The target was the Cupin type-2 domain-containing protein from Poribacteria bacterium.

Target sequence: MPIIHWRDAVTRPRGDDPDGFAKQFVNRDMGATKLQMHVSSISPGKRAHPPHKHVEEEIMYVLSGSGTMQIDEEFTEVGKDSATFLPSWVFHGIENTGDEMLTYMVILEPKREE

Starting antibody Fv, numbered sequentially along each chain: VH: EVQLQQSGPELVQPGASVKISCKTSGYNFTIYTMHWVKQSHGKSLEWIGGILVSKDKPSYKQSFKDKATLTVDKSSSTAYMELNSLTSEDSAVYYCATDEFLYWGQGTLVTVSA VL: DILLTQSPAILSVSPGERVSFSCRASQSVSDELHWFQQRINGSPRLLIEYASTLQSGIPSRFSGSGSGTDFTLTINSVESEDIADYYCQQLYKLPYTFGSGTKLEIK

Predicted starting complex, target first:
């Protein structure tokens, strides 16, 4: 099914963040082979996960709230309508350093051979 | 609340077939792939295959393509796996799982006896 | 197929100790490595997805790290309820594969 409404997307609860979640819109279990997309929402002071790196290129687009984007050793404030491109293997993370929920879309390149 | 309820244990003779069911509730069954996993006693987990429910499209690990048949019934939100030509090597617990393996059934014990 | 090698096969530790589980992939799986707990007579339970993302309802004493080929699951202070088998799984490339598992025993 190529059209997924917010209300129909599977919501994955976040680990130690009771109000946090991720909504899955595009993934392998929906038949995607070239793209993945989800929306994450995290509470003030939280992260979805520790900073990390991976081979897949990634885009993060902030839908609401504000926070701090880490790219290698650089820390930059981001807010609504901020877009970040993360090249392959770049160490990165995002933290909600604001006072409201930080909600952002993640688009990345899944790699899976059939 | 997402639930995957599997059919009960099976005791079968060599050469027979068995069909295991996995009835789902609490999510949109038609969006996601249903996976099937084998666990032999004292051994690790082995992915058998998955069926993309929206397309009625199964895929199989090569070693299972002639052993297992994956089907779905969308009207009852139920996935099925049929195992044919059973041997003692097929004795195992079989699981269904969905949403990138976040949700699992309780397992179905299949015992193939002389 | 991508082989996942877990070591050691058995970890035997005292309550309150820090323990680490190793999973090594035969080729890079990026961060597409999940960790599962399986208690006796139970189904696998997802603990960590994508190497480091903790699942809801999993105690914060669990954490995951690594990327590429070497991955670690850590329990920073083991409790008796953590007695289980632990498996890694890669979702990078079909067929999906699981590690052989590590059994955690509490002294």
């Amino acid at each position: 099914m190529p059209i997924i409404h917010w209300r129909d997307a599977v919501t994955r609860p976040r680990g130690d963040d009771p109000d946090g979640f991720a909504k899955q819109f595009v993934n392998r279990d929906m038949g995607a082979t070239k793209l993945q997309m989800h929306v994450s929402s995290i509470s003030p002071g939280k992260r979805a996960h520790p900073p990390h790196k991976h081979v897949e290129e990634e885009i993060m687009y902030v839908l609401s709230g504000s926070g701090t984007m880490q790219i290698d050793e650089e820390f930059t404030e981001v807010g609504k309508d901020s877009a970040t491109f993360l090249p392959s293997w770049v160490f990165h993370g995002i933290e909600n350093t604001g006072d409201e929920m930080l909600t952002y879309m993640v688009i990345l390149e899944p790699k899976r051979e059939e | 609340e997402v639930q995957l309820q599997q059919s009960g244990p099976e005791l079968v003779q060599p050469g027979a077939s068995v069909k295991i069911s996995c009835k789902t509730s609490g999510y949109n069954f038609t969006i996601y792939t249903m996976h099937w996993v084998k666990q032999s006693h004292g051994k690790s987990l082995e992915w058998i295959g998955g069926i993309l429910v929206s397309k009625d499209k199964p895929s199989y690990k090569q070693s299972f393509k002639d052993k297992a048949t994956l089907t779905v019934d969308k009207s009852s939100s139920t996935a099925y796996m049929e195992l044919n030509s059973l041997t003692s090597e097929d004795s195992a617990v079989y699981y269904c799982a969905t949403d990138e393996f976040l949700y699992w059934g309780q397992g179905t014990l299949v015992t193939v006896s002389a | 197929d991508i082989l996942l090698t877990q070591s050691p096969a058995i970890l035997s530790v005292s309550p309150g100790e820090r323990v680490s589980f190793s999973c090594r992939a035969s080729q890079s799986v990026s961060d597409e490595l999940h960790w599962f707990q399986q208690r006796i007579n139970g189904s696998p339970r997802l603990l960590i997805e994508y190497a480091s993302t903790l699942q809801s309802g999993i105690p914060s004493r669990f954490s995951g790290s690594g990327s590429g080929t070497d991955f670690t699951l850590t329990i920073n202070s083991v409790e008796s309820e953590d007695i289980a088998d632990y498996y890694c799984q890669q979702l990078y490339k079909l067929p999906y594969t699981f590690g052989s598992g590590t059994k955690l025993e509490i002294k």

All structures and binding outcomes reported here were predicted by computation, not measured.

## Round 1

Heavy-chain E100->K + heavy-chain Y103->W + light-chain Y92->F ranked far worse than the starting design, which remained the reference. The variant could not be placed reliably on the target. E100, in CDR-H3, had formed a salt bridge with target R12 and a backbone hydrogen bond to target D29, so lysine may have introduced repulsion from the arginine. Y103 had only grazed target T11, and Y92 had rested against target K111.

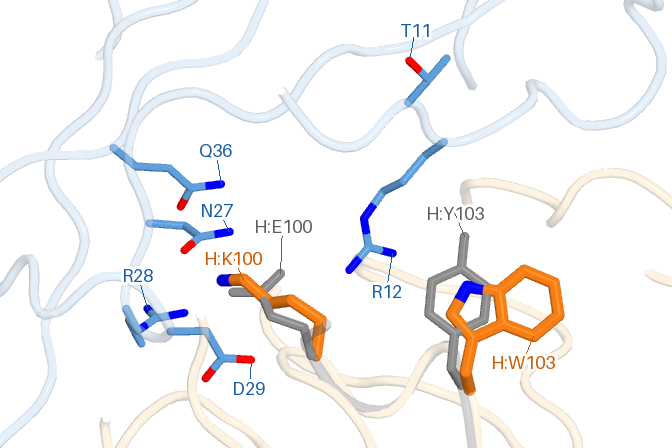
Heavy-chain E100->K + Y103->W laid onto the reference pose near target R12 and D29, with old side chains gray, new ones orange and target residues blue. These views use one predicted model apiece and draw its polar contacts as dashes; the text follows the consensus of the predictions, so the two can differ.

## Round 2

Heavy-chain L102->F + light-chain E32->D also ranked far worse, and no dependable binding pose emerged. In the reference, L102 lay against target R12, while E32 of CDR-L1 paired with target R28 and sat near the like-charged target E56. The shorter aspartate might not have reached R28, but the two mutations could not be judged separately.

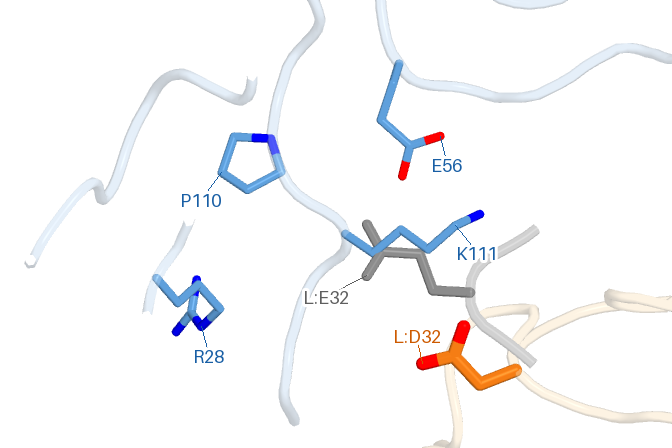
Light-chain E32->D beside target R28, E56 and K111.

## Round 3

With heavy-chain D99->Y + heavy-chain E100->I, the design ranked far worse and its position on the target was uncertain. Both original CDR-H3 residues had formed salt bridges with target R12. Removing the two carboxylates at once plausibly left that arginine with too little compensating charge.

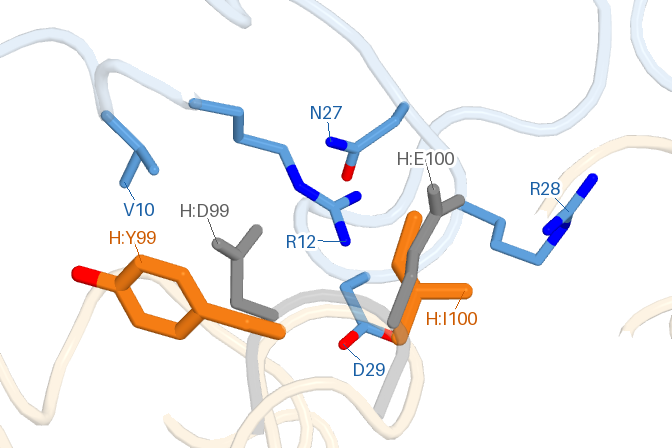
Heavy-chain D99->Y + E100->I among target V10, R12 and D29.

## Round 4

Heavy-chain L52->N + heavy-chain E100->F ranked far worse, again without a reliable pose. L52, in CDR-H2, had covered target M30 and G31, a patch probably less suited to a polar asparagine. Phenylalanine was another replacement unable to keep the salt bridge from E100 to target R12, although none of these replacements had been tested alone.

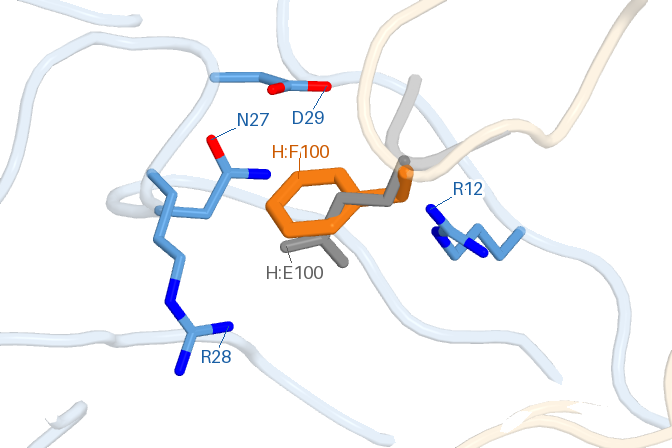
Heavy-chain E100->F laid onto the reference pose near target R12, N27 and D29.

## Round 5

Heavy-chain D99->I + heavy-chain L102->F ranked better and became the reference. Position 99 gave up its salt bridge and backbone hydrogen bond to target R12, and the isoleucine settled against target V10, a reasonable hydrophobic match. F102 kept the contact with R12, perhaps helped by the attraction between an aromatic ring and arginine.

Heavy-chain E100 gained packing against target D29, and light-chain E32 and Y50 against target K111, while heavy-chain Y32 lost its hydrogen bond to the V10 backbone. The charge at position 99 was evidently dispensable in this combination.

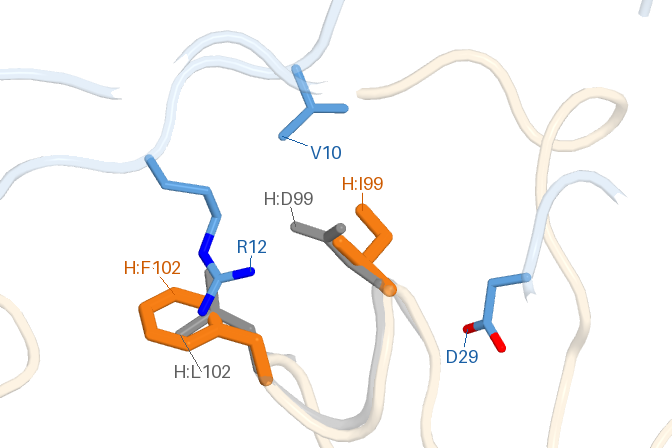
Heavy-chain D99->I + L102->F with target V10, R12 and D29.

## Round 6

Light-chain E32->D + light-chain K93->Q ranked better still, and both mutations were carried forward. D32 added a salt bridge to target K111, against which the glutamate had only packed. In CDR-L3, K93 had skimmed the like-charged target R112, whereas neutral Q93 lay against target E114. Light-chain Y96 also gained a hydrogen bond to target R28.

Both mutations of round 2 had now appeared in improved designs, which suggested that their effects depended on the surrounding residues.

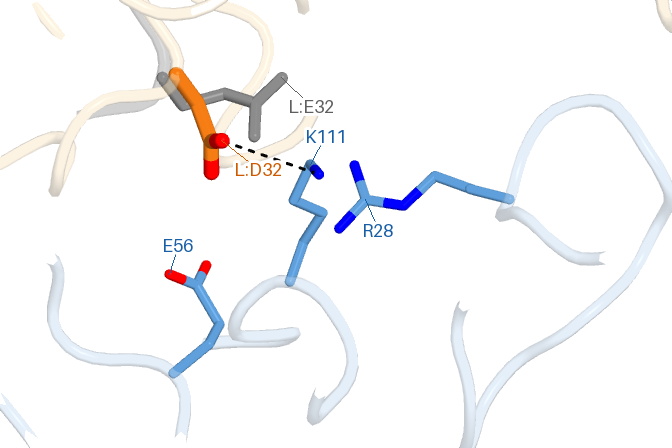
Light-chain E32->D in relation to target R28, E56 and K111.

## Round 7

The combination heavy-chain K55->I + heavy-chain F102->L + light-chain Q93->R ranked far worse. Position 55 had no persistent target contact with either residue, and L102 still met target R12. R93 lost the packing against target E114 and only brushed target R28, R112 and E113, where the two arginines may have repelled it. Light-chain S30 lost its hold on target V55 and E56. New contacts, including a salt bridge from light-chain D31 to target K111, did not compensate.

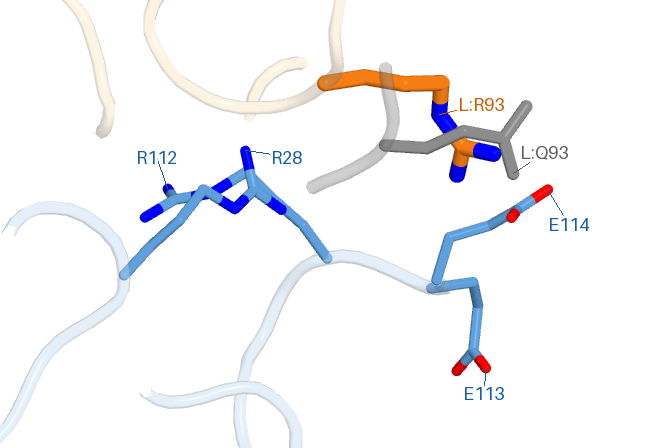
Light-chain Q93->R near target R28, R112, E113 and E114.

## Round 8

Heavy-chain T33->V + heavy-chain I99->L + light-chain S30->P ranked far worse and left the binding mode unresolved. T33, in CDR-H1, had hydrogen-bonded to the backbone of target D29, and S30 to target E56 and the V55 backbone. Valine and proline lack the hydroxyl group, so the variant may have lost polar anchors on both chains. Leucine also changed the shape of the side chain that had met target V10.

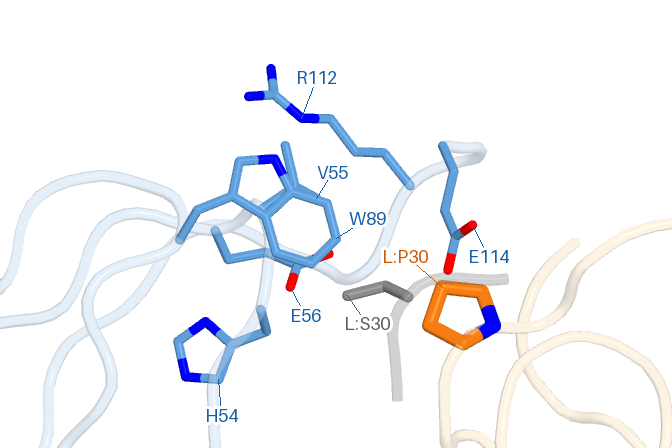
Light-chain S30->P next to target H54, V55 and E56.

## Round 9

Light-chain D31->E + light-chain Y50->K produced a design that ranked far worse. D31 had lain against target H54, whereas the longer glutamate hydrogen-bonded to target H52. In CDR-L2, a tyrosine that lightly touched target Q36 and K111 became a lysine close to the positive charge of K111. Light-chain S30 also lost its contacts with target V55. Repulsion and a disturbed CDR-L1 were both plausible causes.

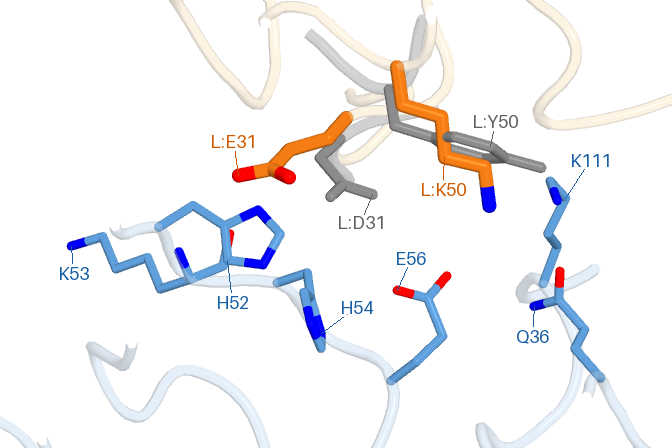
Light-chain D31->E + Y50->K with target H52, H54 and K111.

## Round 10

Heavy-chain E100->M + light-chain D31->S ranked far worse as well. M100 preserved the backbone hydrogen bond and packing with target D29, and S31 exchanged contact with target H54 for a hydrogen bond to the backbone of target K53. Heavy-chain H35 no longer packed against D29, nor light-chain Q93 against target E114. These modest changes did not readily explain so large a drop, though removing two negative charges may have mattered.

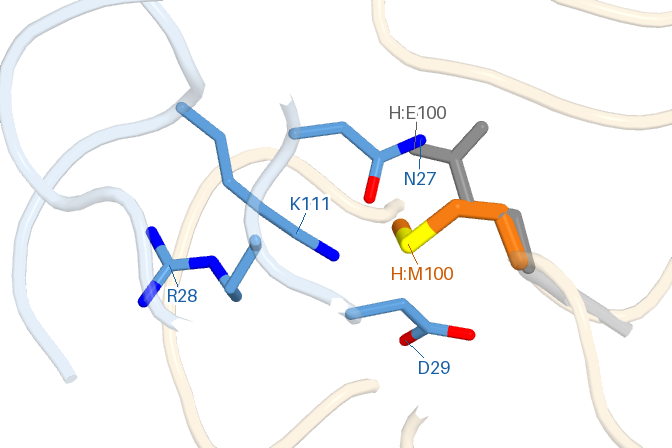
Heavy-chain E100->M near target N27, R28, D29 and K111.

## Round 11

After heavy-chain Y103->N + light-chain T53->R, the design ranked worse. Position 103 lost only a faint contact with target V10. In CDR-L2, T53 had sat at the edge of the interface, and the longer arginine packed against and hydrogen-bonded to target H49. It also brought a positive charge close to target R14, which may have outweighed that gain. Heavy-chain I31 lost contact with target I4.

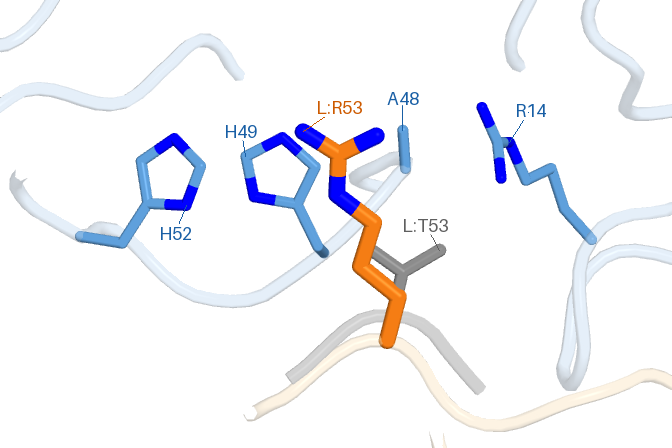
Light-chain T53->R beside target R14, A48 and H49.

## Round 12

Heavy-chain Y32->H + heavy-chain L52->N + light-chain D32->Y ranked far worse, with no trustworthy model of the complex. Heavy-chain Y32 and L52 had together covered target V10, M30 and G31, and both replacements were more polar. Tyrosine at light-chain position 32 could not keep the salt bridge to target K111. Any of these changes could have contributed.

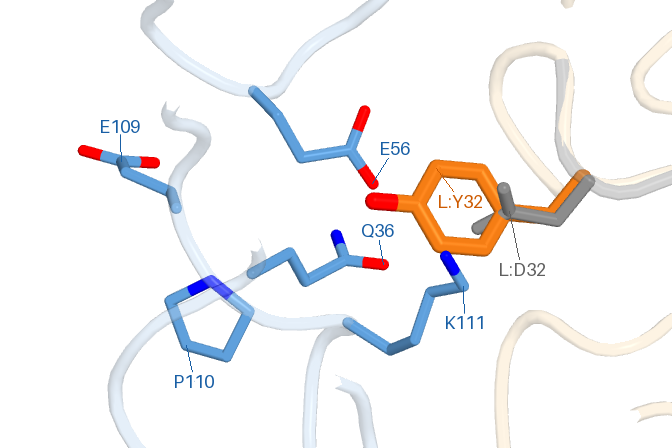
Light-chain D32->Y laid onto the reference pose near target E56 and K111.

## Round 13

Light-chain S52->P + light-chain Q93->E ranked worse than the reference. P52 kept the contact that serine had made with target P50. E93 left target E114 and formed a salt bridge with target R112. Meanwhile, target K111 lost its salt bridge to light-chain D32 and gained one to heavy-chain E100. That rearrangement or the rigidity of proline may have been unfavorable, but the contacts gave no clear answer.

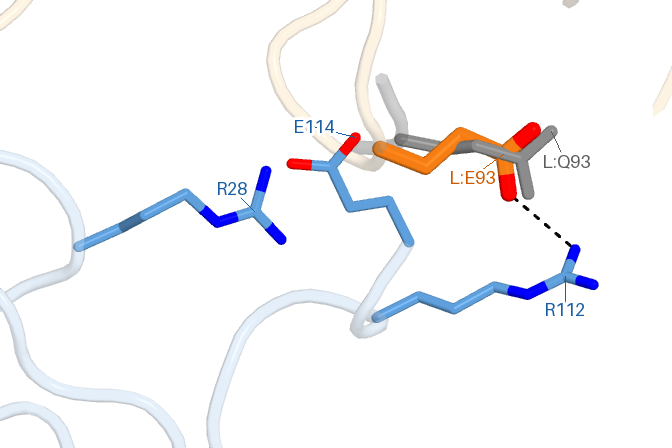
Light-chain Q93->E among target R28, R112 and E114.

## Round 14

Heavy-chain Y103->T + light-chain L54->A + light-chain L91->K ranked better and replaced the round 6 design as the reference. T103 made no lasting target contact. A54 lost the leucine's packing against target G15 but kept the hydrogen bond between their backbones. Position 91, formerly in marginal contact with target R28 and K111, now hydrogen-bonded to R28 through its backbone, so the lysine's charge was not an obvious benefit.

Heavy-chain I31 gained contact with target D8, and heavy-chain S54 with target M1, while heavy-chain H35 and E100 each lost an interaction with target D29. A small shift in the overall fit may have explained the improvement, and no single mutation could be credited.

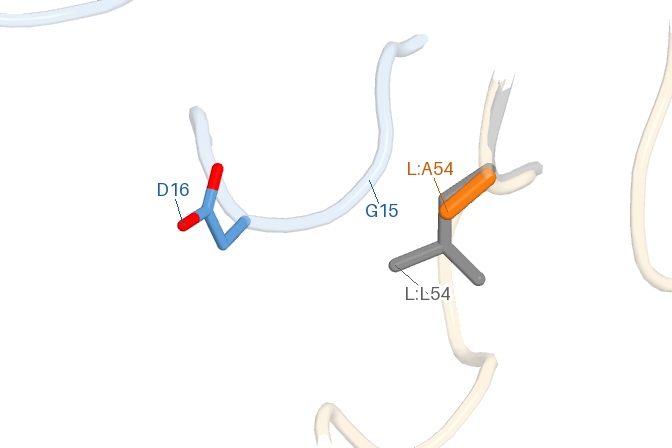
Light-chain L54->A next to target G15 and D16.

## Round 15

Heavy-chain N28->W + light-chain S30->R ranked far worse. W28 turned a slight contact with target D8 into packing. R30 formed salt bridges with target E56 and E114 and reached target K111 and R112, but gave up the serine's packing and hydrogen bond at target V55. Heavy-chain I31, Y32 and S54 lost interactions with target D8, V10 and M1, respectively. The larger side chains may have displaced the antibody from a better fit.

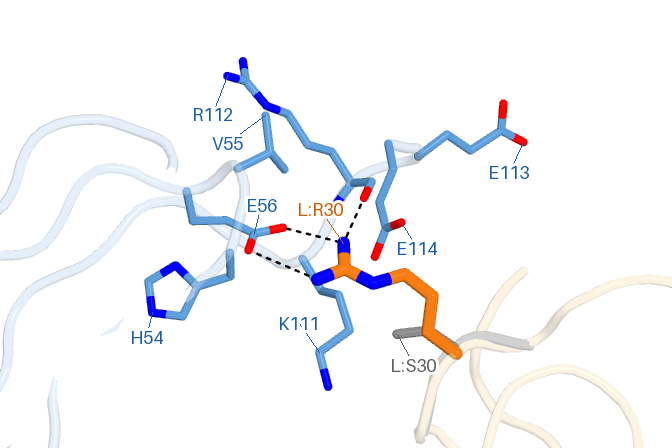
Light-chain S30->R, with the reference laid onto the new pose, near target V55, E56, K111 and E114.

## Final design and what the predictions favored

The round 14 design was the best overall, ranking far better than the start with a confidently predicted interface. It carried heavy-chain D99->I + L102->F + Y103->T and light-chain E32->D + L54->A + L91->K + K93->Q.

Final sequence: VH: EVQLQQSGPELVQPGASVKISCKTSGYNFTIYTMHWVKQSHGKSLEWIGGILVSKDKPSYKQSFKDKATLTVDKSSSTAYMELNSLTSEDSAVYYCATIEFFTWGQGTLVTVSA VL: DILLTQSPAILSVSPGERVSFSCRASQSVSDDLHWFQQRINGSPRLLIEYASTAQSGIPSRFSGSGSGTDFTLTINSVESEDIADYYCQQKYQLPYTFGSGTKLEIK

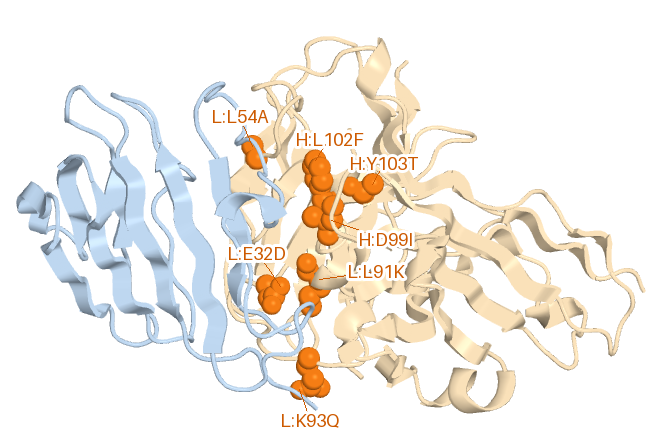
The final complex, with the target pale blue, the binder pale orange and the side chains that differ from the start as orange spheres.

The predictions favored hydrophobic or aromatic side chains at heavy-chain I31, Y32, L52 and I99, over the patch formed by target I4, V10, M30 and G31. Target D29 was held by hydrogen bonds from polar heavy-chain T33 and H35. Target R12 was met by heavy-chain F102 and two acidic residues, heavy-chain E100 and light-chain framework E49.

The favored light-chain pattern was a small hydroxyl-bearing S30 against target V55 and E56, short acidic D31 and D32 beside target K111, and neutral Q93 at target E114. Light-chain K91, Y92, L94 and Y96 gathered around target R28. Light-chain position 54 appeared to need only its backbone hydrogen bond to target G15.

Although mutations were always tested in combination, the predictions argued against replacing heavy-chain E100 or light-chain S30 and D31, and against asparagine at heavy-chain position 52. They also disfavored positive side chains at light-chain positions 50, 53 and 93, near target K111, R14 and R112, and new salt bridges gained at the expense of existing contacts.